Scientist: The target is a GHMP kinase N-terminal domain-containing protein from Archaea, with this sequence: MSFAPGHVSLTFAIHNHNDPIKMGSTGLGIVLPQGVYCSIVAENREKEKNIVIIENKIIEDPVVTRAIELLGYGDKGLTVYLRRDLPIGAGFGISGASALAACLELEKNLEKCTLAAHQAEIEYSSGLGDVVAISSALAKGDFPLIVERKVPGALGKTRTFNVDSKLVICVSGLGRNTSEIISSPEWSEIINAVSSSLQVIEYDIRSVLKIGRIFTEKAGLINESLVEMLDSIPIGAVSSIAHLGTSIIAVSDNVEELSESLEKYGKVIIY

The starting minibinder is: MELTLEELVEAAVEVVEEYGREKGYEDITEEDIEEVADRIAEEFYEKYGVDEPAALRFNVHVDFRDIVEERRR

Predicted structure:
């Protein structure tokens, strides 16, 4: 059984490239202690279609299927069991985590898994930097973890920093279509201009959340549901957004007060 | 007797929770989780004739791990 954690992107810059291995993002994110578990079973059904099972149902998951295919396991009659402890499409990088977890069931080399899962994500426009960040945290073996993606692409350099506070997450719904944002020249120009205007000096959890909040506001990535939740954050708490979702990630000296303020907007998880 | 996979998983979860309370959740190792989940899944397969033993094993393993991690927090 394998595990790949979820990832929240706080800031990012879009780096387009014709080679999917070189395409990606740079920026700041947080790798979470929850994500995706995977187990793969082969039942002597070679040359048969691989299937993905989530919550006891056969699910079409093109990113997972493609990642397995890129490792050379297409049409092997594999049954891929996935358990997702965070919602897909909500800004937690679960598409990339699912692909990476499935690859790790078939291949022990983390770099090979990262290449396959990242390429599958790029091909399907489901993410740019989630797999790279998750892979960096798996290599360190520590969660939650702040990850800075310094070089775009599957082999891009990263830096990691510890999280020294409990994380409060409010899961409040499904996010925006990632492919719509990353394929828009207008959005890419705005996002990259805002990202380049920000100077990251301190890498503690409160500092990175503050920069993430500034990025969100300046890039115009705030929507109506986010405004209401953000206005409810107690004084003294520091919060940011799980891009490109509507979920909140925050820290406070008073975790109970913060949790109570957010409970009416969605499921609250404390790490 | 023919129980649904969900019913079998719920019954198996009760067994792993009892094991965790008896041993102490902070003393449960990764090897303990794997070994206990495998044993319970095999025992339930033999007793109830589960059609999908791999699905039972996976769900019991993940649920036990999630319980252990939650209790340690």
């Amino acid at each position: 059984m394998s595990f790949a954690p979820g990832h929240v992107s706080l800031t990012f810059a879009i780096h387009n490239h014709n080679d999917p291995i070189k395409m990606g993002s740079t920026g700041l994110g947080i790798v979470l202690p929850q994500g995706v578990y995977c187990s793969i079973v082969a039942e002597n059904r070679e040359k048969e279609k691989n299937i993905v099972i989530i919550e006891n149902k056969i699910i079409e998951d093109p990113v997972v299927t493609r990642a397995i295919e890129l490792l050379g396991y297409g049409d092997k009659g594999l049954t891929v069991y996935l358990r997702r402890d965070l919602p897909i499409g909500a800004g937690f990088g679960i598409s990339g985590a699912s692909a990476l977890a499935a690859c790790l069931e078939l291949e022990k080399n983390l770099e090979k898994c990262t290449l396959a899962a990242h390429q599958a994500e790029i091909e399907y426009s489901s993410g740019l930097g989630d797999v790279v960040a998750i892979s960096s945290a798996l290599a360190k073996g520590d969660f939650p973890l702040i990850v800075e993606r310094k070089v775009p692409g599957a082999l891009g350099k990263t830096r990691t920093f510890n999280v020294d506070s409990k994380l409060v997450i409010c899961v409040s719904g499904l996010g925006r279509n990632t492919s719509e944002i990353i394929s828009s020249p207008e959005w890419s120009e705005i996002i990259n201009a805002v990202s380049s205007s920000l100077q990251v000096i301190e890498y503690d959890i409160r500092s990175v959340l503050k920069i993430g909040r500034i990025f969100t506001e300046k890039a115009g990535l705030i929507n109506e549901s986010l405004v209401e939740m953000l206005d409810s954050i107690p004084i003294g708490a520091v919060s940011s957004i799980a891009h490109l979702g509507t979920s909140i990630i925050a820290v406070s000296d008073n975790v109970e007060e913060l949790s109570e303020s957010l409970e009416k907007y969605g499921k609250v998880i404390i790490y | 007797m023919e129980l649904t996979l969900e019913e079998l998983v719920e019954a198996a979860v009760e067994v792993v929770e009892e094991y965790g309370r008896e041993k102490g959740y902070e003393d449960i190792t990764e090897e303990d989780i794997e070994e206990v989940a495998d044993r319970i899944a095999e025992e339930f397969y033999e007793k109830y004739g589960v059609d999908e033993p791999a699905a039972l094993r996976f769900n019991v393993h993940v649920d036990f791990r999630d319980i252990v991690e939650e209790r340690r927090r």

Colleague: Nothing here has been measured: the structures and all effects on binding are a model's predictions.

Scientist: The first round puts lysine in place of both Glu46 and Asp66 of the binder. What do those residues touch?

Colleague: Glu46, in helix 2, has no steady contact with the target. Asp66, in helix 3, forms a salt bridge with the target's Arg83 but lies near the like charge of its Asp85. The variant scores far below the starting design, which remains the baseline, and it has no reliable bound pose. Two charges are reversed at once, so neither can be singled out.

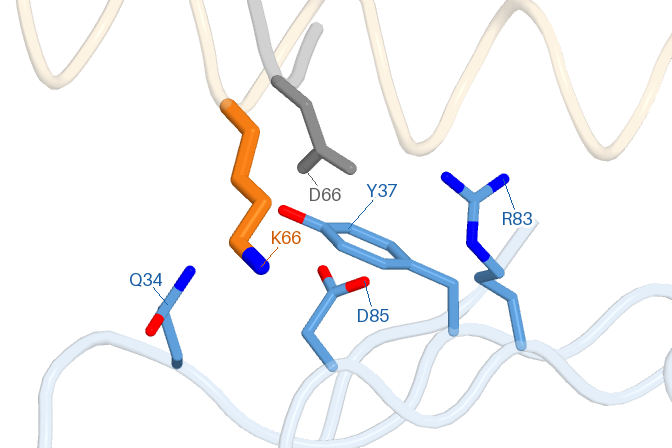
Lysine in place of Asp66, overlaid on the earlier pose near target Tyr37, Arg83 and Asp85, with the old side chain gray, the new one orange and target residues blue. Only one of the repeated predictions is pictured each time, with dashes for its possible hydrogen bonds; the discussion ignores those that don't recur across predictions.

Scientist: What about tyrosine in place of Phe58, with alanine in place of Glu69?

Colleague: Phe58 in helix 3 lies against the target's Met1, Tyr37, Cys38, Ser39, Tyr81, Leu82 and Arg83, while Glu69 only grazes its Tyr37. The pair is predicted to be deleterious and is dropped. The binder's placement becomes uncertain. A hydroxyl may be hard to accommodate at so enclosed a position, though the alanine could contribute.

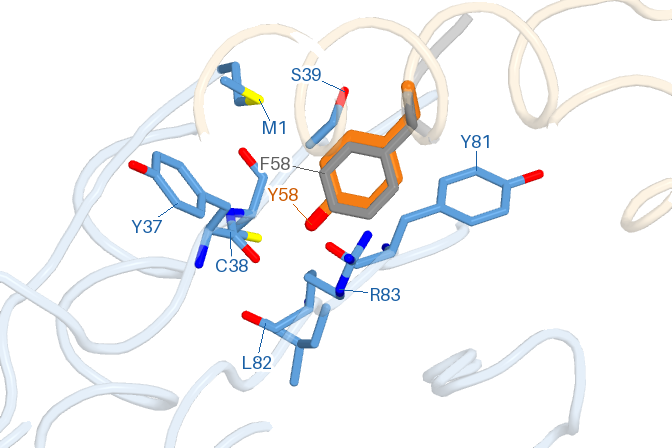
Tyrosine in place of Phe58, overlaid on the earlier pose among target Met1, Tyr37, Ser39, Tyr81 and Arg83.

Scientist: And tyrosine in place of Arg65, together with lysine in place of Asp66?

Colleague: Arg65 rests on the target's Met1 and Tyr37, and Asp66 pairs with its Arg83. This design scores above the baseline and replaces it. Tyr65 keeps both packing partners, which plausibly suit an aromatic ring. Lys66 lies against Tyr37 and forms a salt bridge with the target's Asp85, at the price of sitting near the positive Arg83. Credit can't be divided, but lysine is evidently acceptable in this company, so the first round's loss may come from Lys46 or from having Lys66 beside Arg65.

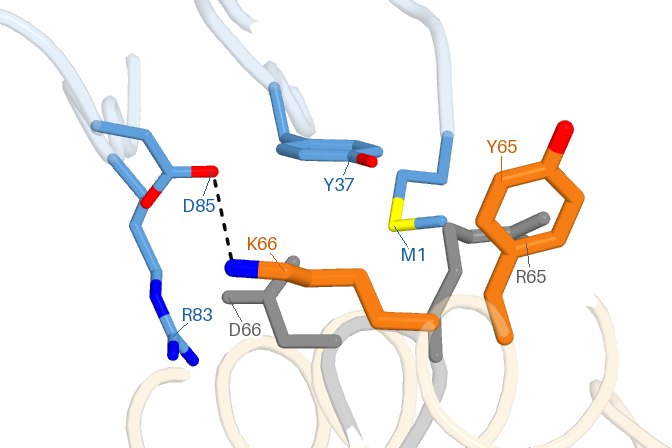
Tyrosine in place of Arg65 and lysine in place of Asp66, with target Met1, Tyr37, Arg83 and Asp85.

Scientist: Over in helix 1, what happens with serine in place of Leu5?

Colleague: Leu5 leans on Asn56, in a loop of the target. This mutation alone scores far below the baseline, so leucine stays. Serine makes no lasting contact with the target. It is probably too short to reach the loop, and losing a hydrophobic side chain may also loosen the binder's own helical packing.

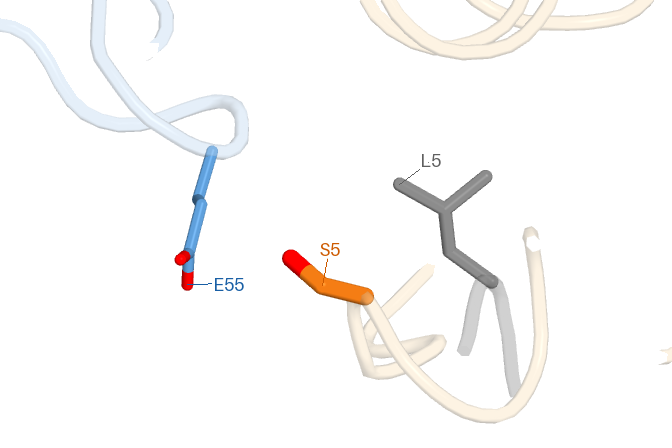
Serine in place of Leu5 near target Glu55, with the old binder overlaid on the new pose.

Scientist: Suppose we have glutamine in place of Phe58 and leucine in place of His61.

Colleague: Phe58 covers the patch around the target's Tyr37, Ser39 and Tyr81, and His61 touches its Met1. The change is predicted to be strongly deleterious and isn't kept. No dependable pose emerges. A flexible, polar glutamine seems a poor substitute for a broad ring, but the leucine's effect is mixed in.

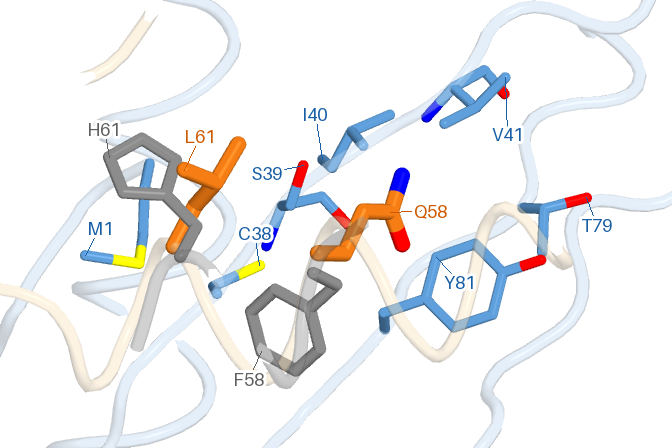
Glutamine in place of Phe58 and leucine in place of His61, overlaid on the earlier pose near target Met1, Cys38, Ser39 and Tyr81.

Scientist: How about arginine in place of Phe58, with valine in place of Lys66?

Colleague: Phe58's neighbors include the target's Arg83, and Lys66 holds the salt bridge to its Asp85. This variant scores far below the baseline and is set aside, with its position on the target unresolved. Arginine would bring positive charge close to Arg83, while valine cannot form a salt bridge and is a poor helix former. Either might explain the loss.

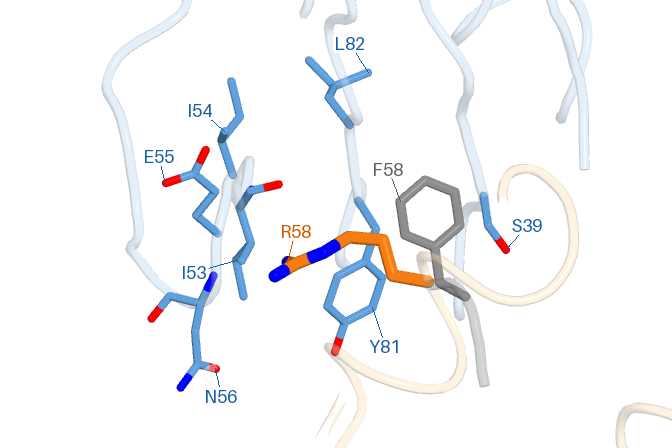
Arginine in place of Phe58, overlaid on the earlier pose near target Ser39, Glu55, Asn56 and Tyr81.

Scientist: And methionine in place of Phe58, with isoleucine in place of Asp63?

Colleague: Phe58 supplies that broad packing on the target's strands, and binder Asp63 forms a salt bridge with target Arg83. Together the mutations are predicted to be strongly deleterious, so the baseline stands. The model cannot settle on a pose. Methionine is hydrophobic but lacks a flat ring, and isoleucine removes a charge partner, so there are two plausible causes.

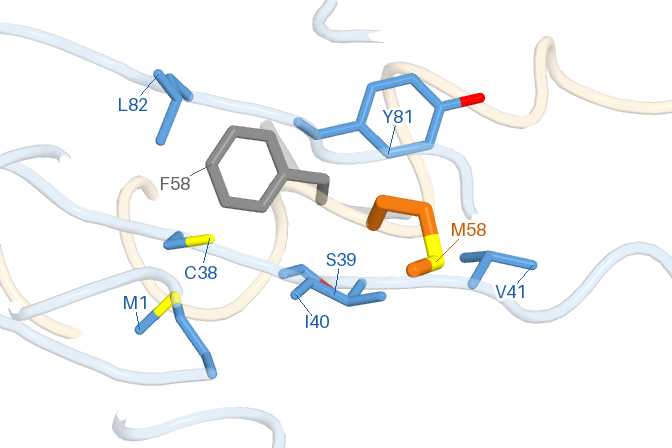
Methionine in place of Phe58, overlaid on the earlier pose near target Met1, Cys38, Ser39 and Tyr81.

Scientist: What does alanine in place of Glu52 do?

Colleague: Glu52 sits in a binder loop and just brushes the target's Asn56. The alanine version scores far below the baseline and is discarded. It has no trustworthy pose, and so faint a contact doesn't explain that. Perhaps a polar side chain helps shape the loop leading into helix 3.

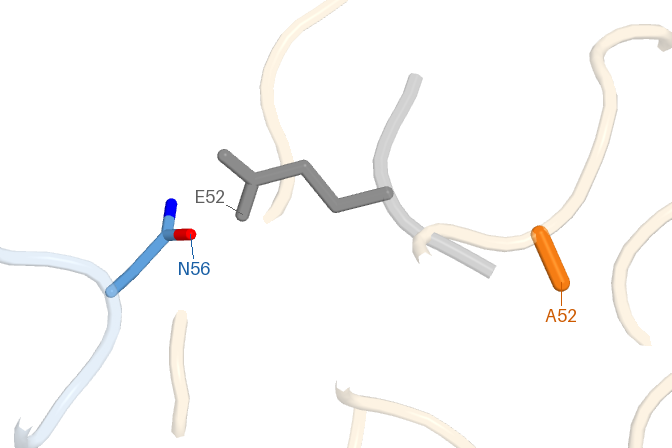
Alanine in place of Glu52, overlaid on the earlier pose beside target Asn56.

Scientist: Consider leucine in place of Ala55 and phenylalanine in place of Tyr65.

Colleague: The binder's Ala55 sits against target Tyr81, and Tyr65 against target Met1 and Tyr37. The prediction is strongly deleterious, and neither mutation is carried forward. The binding pose is left in doubt. One mutation adds bulk and the other removes a hydroxyl, and this round can't tell their effects apart.

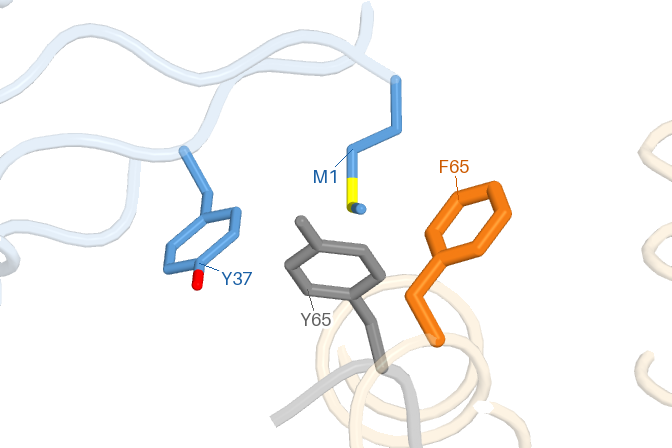
Phenylalanine in place of Tyr65, with target Met1 and Tyr37.

Scientist: What about glutamine in place of Asp63, on its own?

Colleague: Asp63 is paired with the target's Arg83. Glutamine scores far below the baseline, so aspartate is retained. No convincing pose is found. Glutamine can hydrogen-bond, but it is longer and uncharged, which suggests that the salt bridge matters. That fits the loss in the isoleucine variant too.

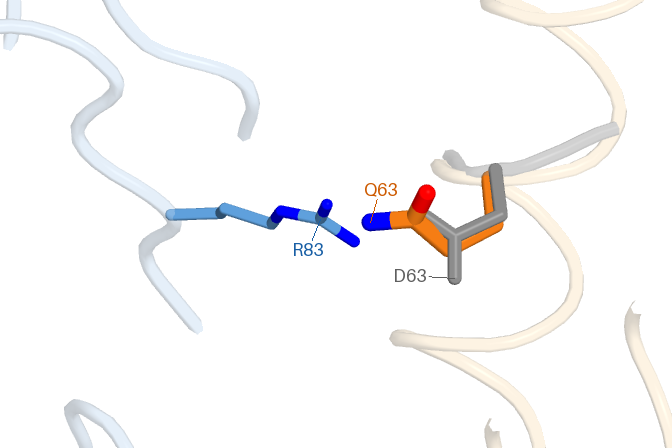
Glutamine in place of Asp63, overlaid on the earlier pose beside target Arg83.

Scientist: And methionine in place of Ile33?

Colleague: Ile33 is in helix 2 and has no regular contact with the target. The mutation is predicted to be beneficial and joins the baseline. Met33 stays clear of the target as well, but binder Leu5 now reaches the target's Glu55. The effect looks indirect, possibly a small adjustment in how the helices pack.

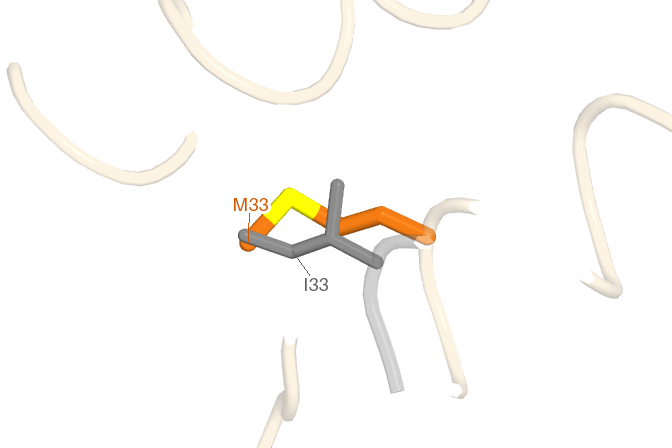
Methionine in place of Ile33, with no target residue close enough to draw.

Scientist: What follows from arginine in place of Glu22, with leucine in place of Ala55?

Colleague: Glu22, in helix 1, makes no steady target contact, and Ala55 touches target Tyr81. The combination is predicted to be neutral and isn't adopted. Arg22 also stays off the target. Binder Leu55 keeps Tyr81 and adds the target's Glu55 and Asn56, while Leu5 loses Glu55, so the contacts may simply trade off. Since leucine fits here, suspicion for the earlier loss shifts toward Phe65, although the surrounding sequence differs.

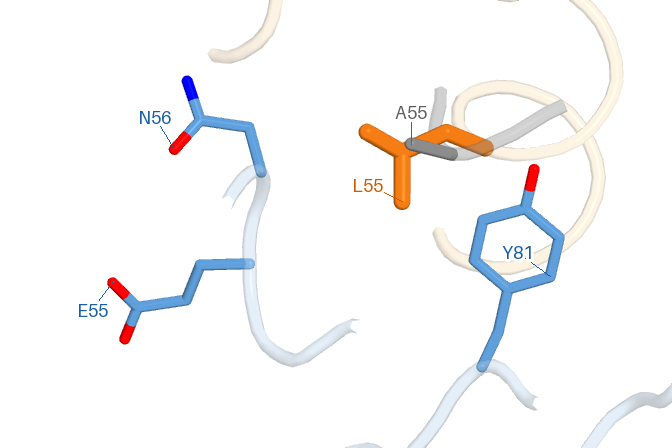
Leucine in place of Ala55, with target Glu55, Asn56 and Tyr81.

Scientist: How do alanine in place of Asp38 and asparagine in place of Glu52 fare?

Colleague: Asp38, in helix 2, has no consistent target contact. In this baseline, Glu52 lightly touches the target's Ile53, Asn56 and Tyr81. The variant scores above the baseline, and both mutations are kept. Ala38 doesn't engage the target, whereas Asn52 hydrogen-bonds to Tyr81. That bond is an appealing explanation, and the loss with alanine at 52 also points to a polar residue there. Still, Ala38 could help by stabilizing its helix.

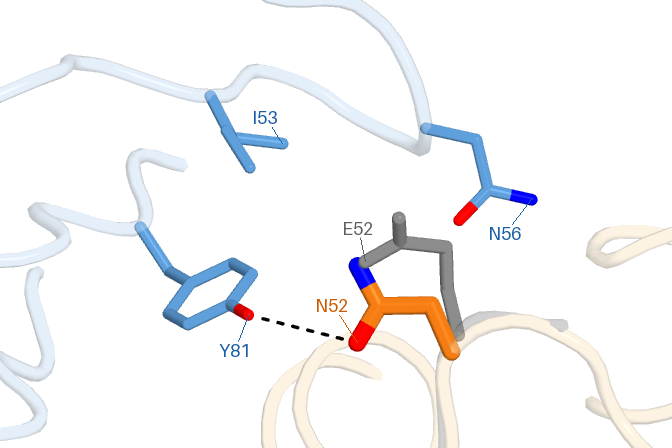
Asparagine in place of Glu52, with target Ile53, Asn56 and Tyr81.

Scientist: And glutamate in place of Asp51?

Colleague: Asp51, in the same binder loop, has no steady partner on the target. The variant scores about level with the baseline, which is left as it is. Glu51 finds no partner either, as might be expected when the charge is unchanged and the side chain only a little longer.

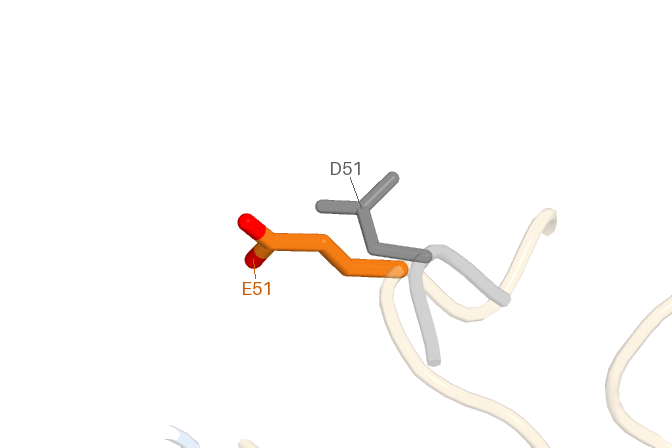
Glutamate in place of Asp51, with no target residue near enough to be shown.

Scientist: Which design comes out best overall?

Colleague: The one carrying Met33, Ala38, Asn52, Tyr65 and Lys66. It scores far above the start, and its interface is predicted with confidence. Its sequence is: MELTLEELVEAAVEVVEEYGREKGYEDITEEDMEEVAARIAEEFYEKYGVDNPAALRFNVHVDFYKIVEERRR

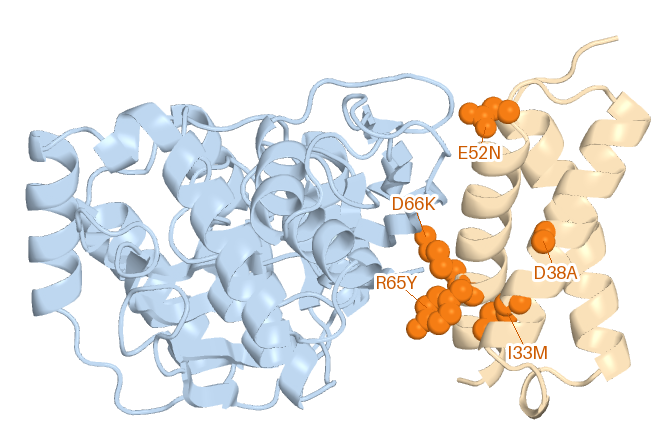
The whole final complex, with the target pale blue, the binder pale orange and the side chains that differ from the start as orange spheres.

Scientist: So what does this target want from a binder?

Colleague: The predictions favor a helix laid across the target's strands, with phenylalanine at binder position 58 covering the patch around Tyr37, Ser39 and Tyr81. Every replacement there scores lower, though each comes with a second mutation. Around it, binder Ala54 and Ala55 meet target Tyr81, and His61, Val62 and Tyr65 cover target Met1, the latter two also reaching Tyr37.

For polar contacts, they favor a negative charge at 63 facing target Arg83, to which binder Asn59 also hydrogen-bonds. Lysine at 66, alongside Tyr65, pairs with target Asp85, and asparagine at 52 bonds to target Tyr81. Leucine at 5 reaches the target's Glu55 and Asn56 loop, and methionine at 33 appears to help indirectly.

The clearest things to avoid, each predicted to be very costly on its own, are serine at 5, alanine at 52 and loss of the charge at 63.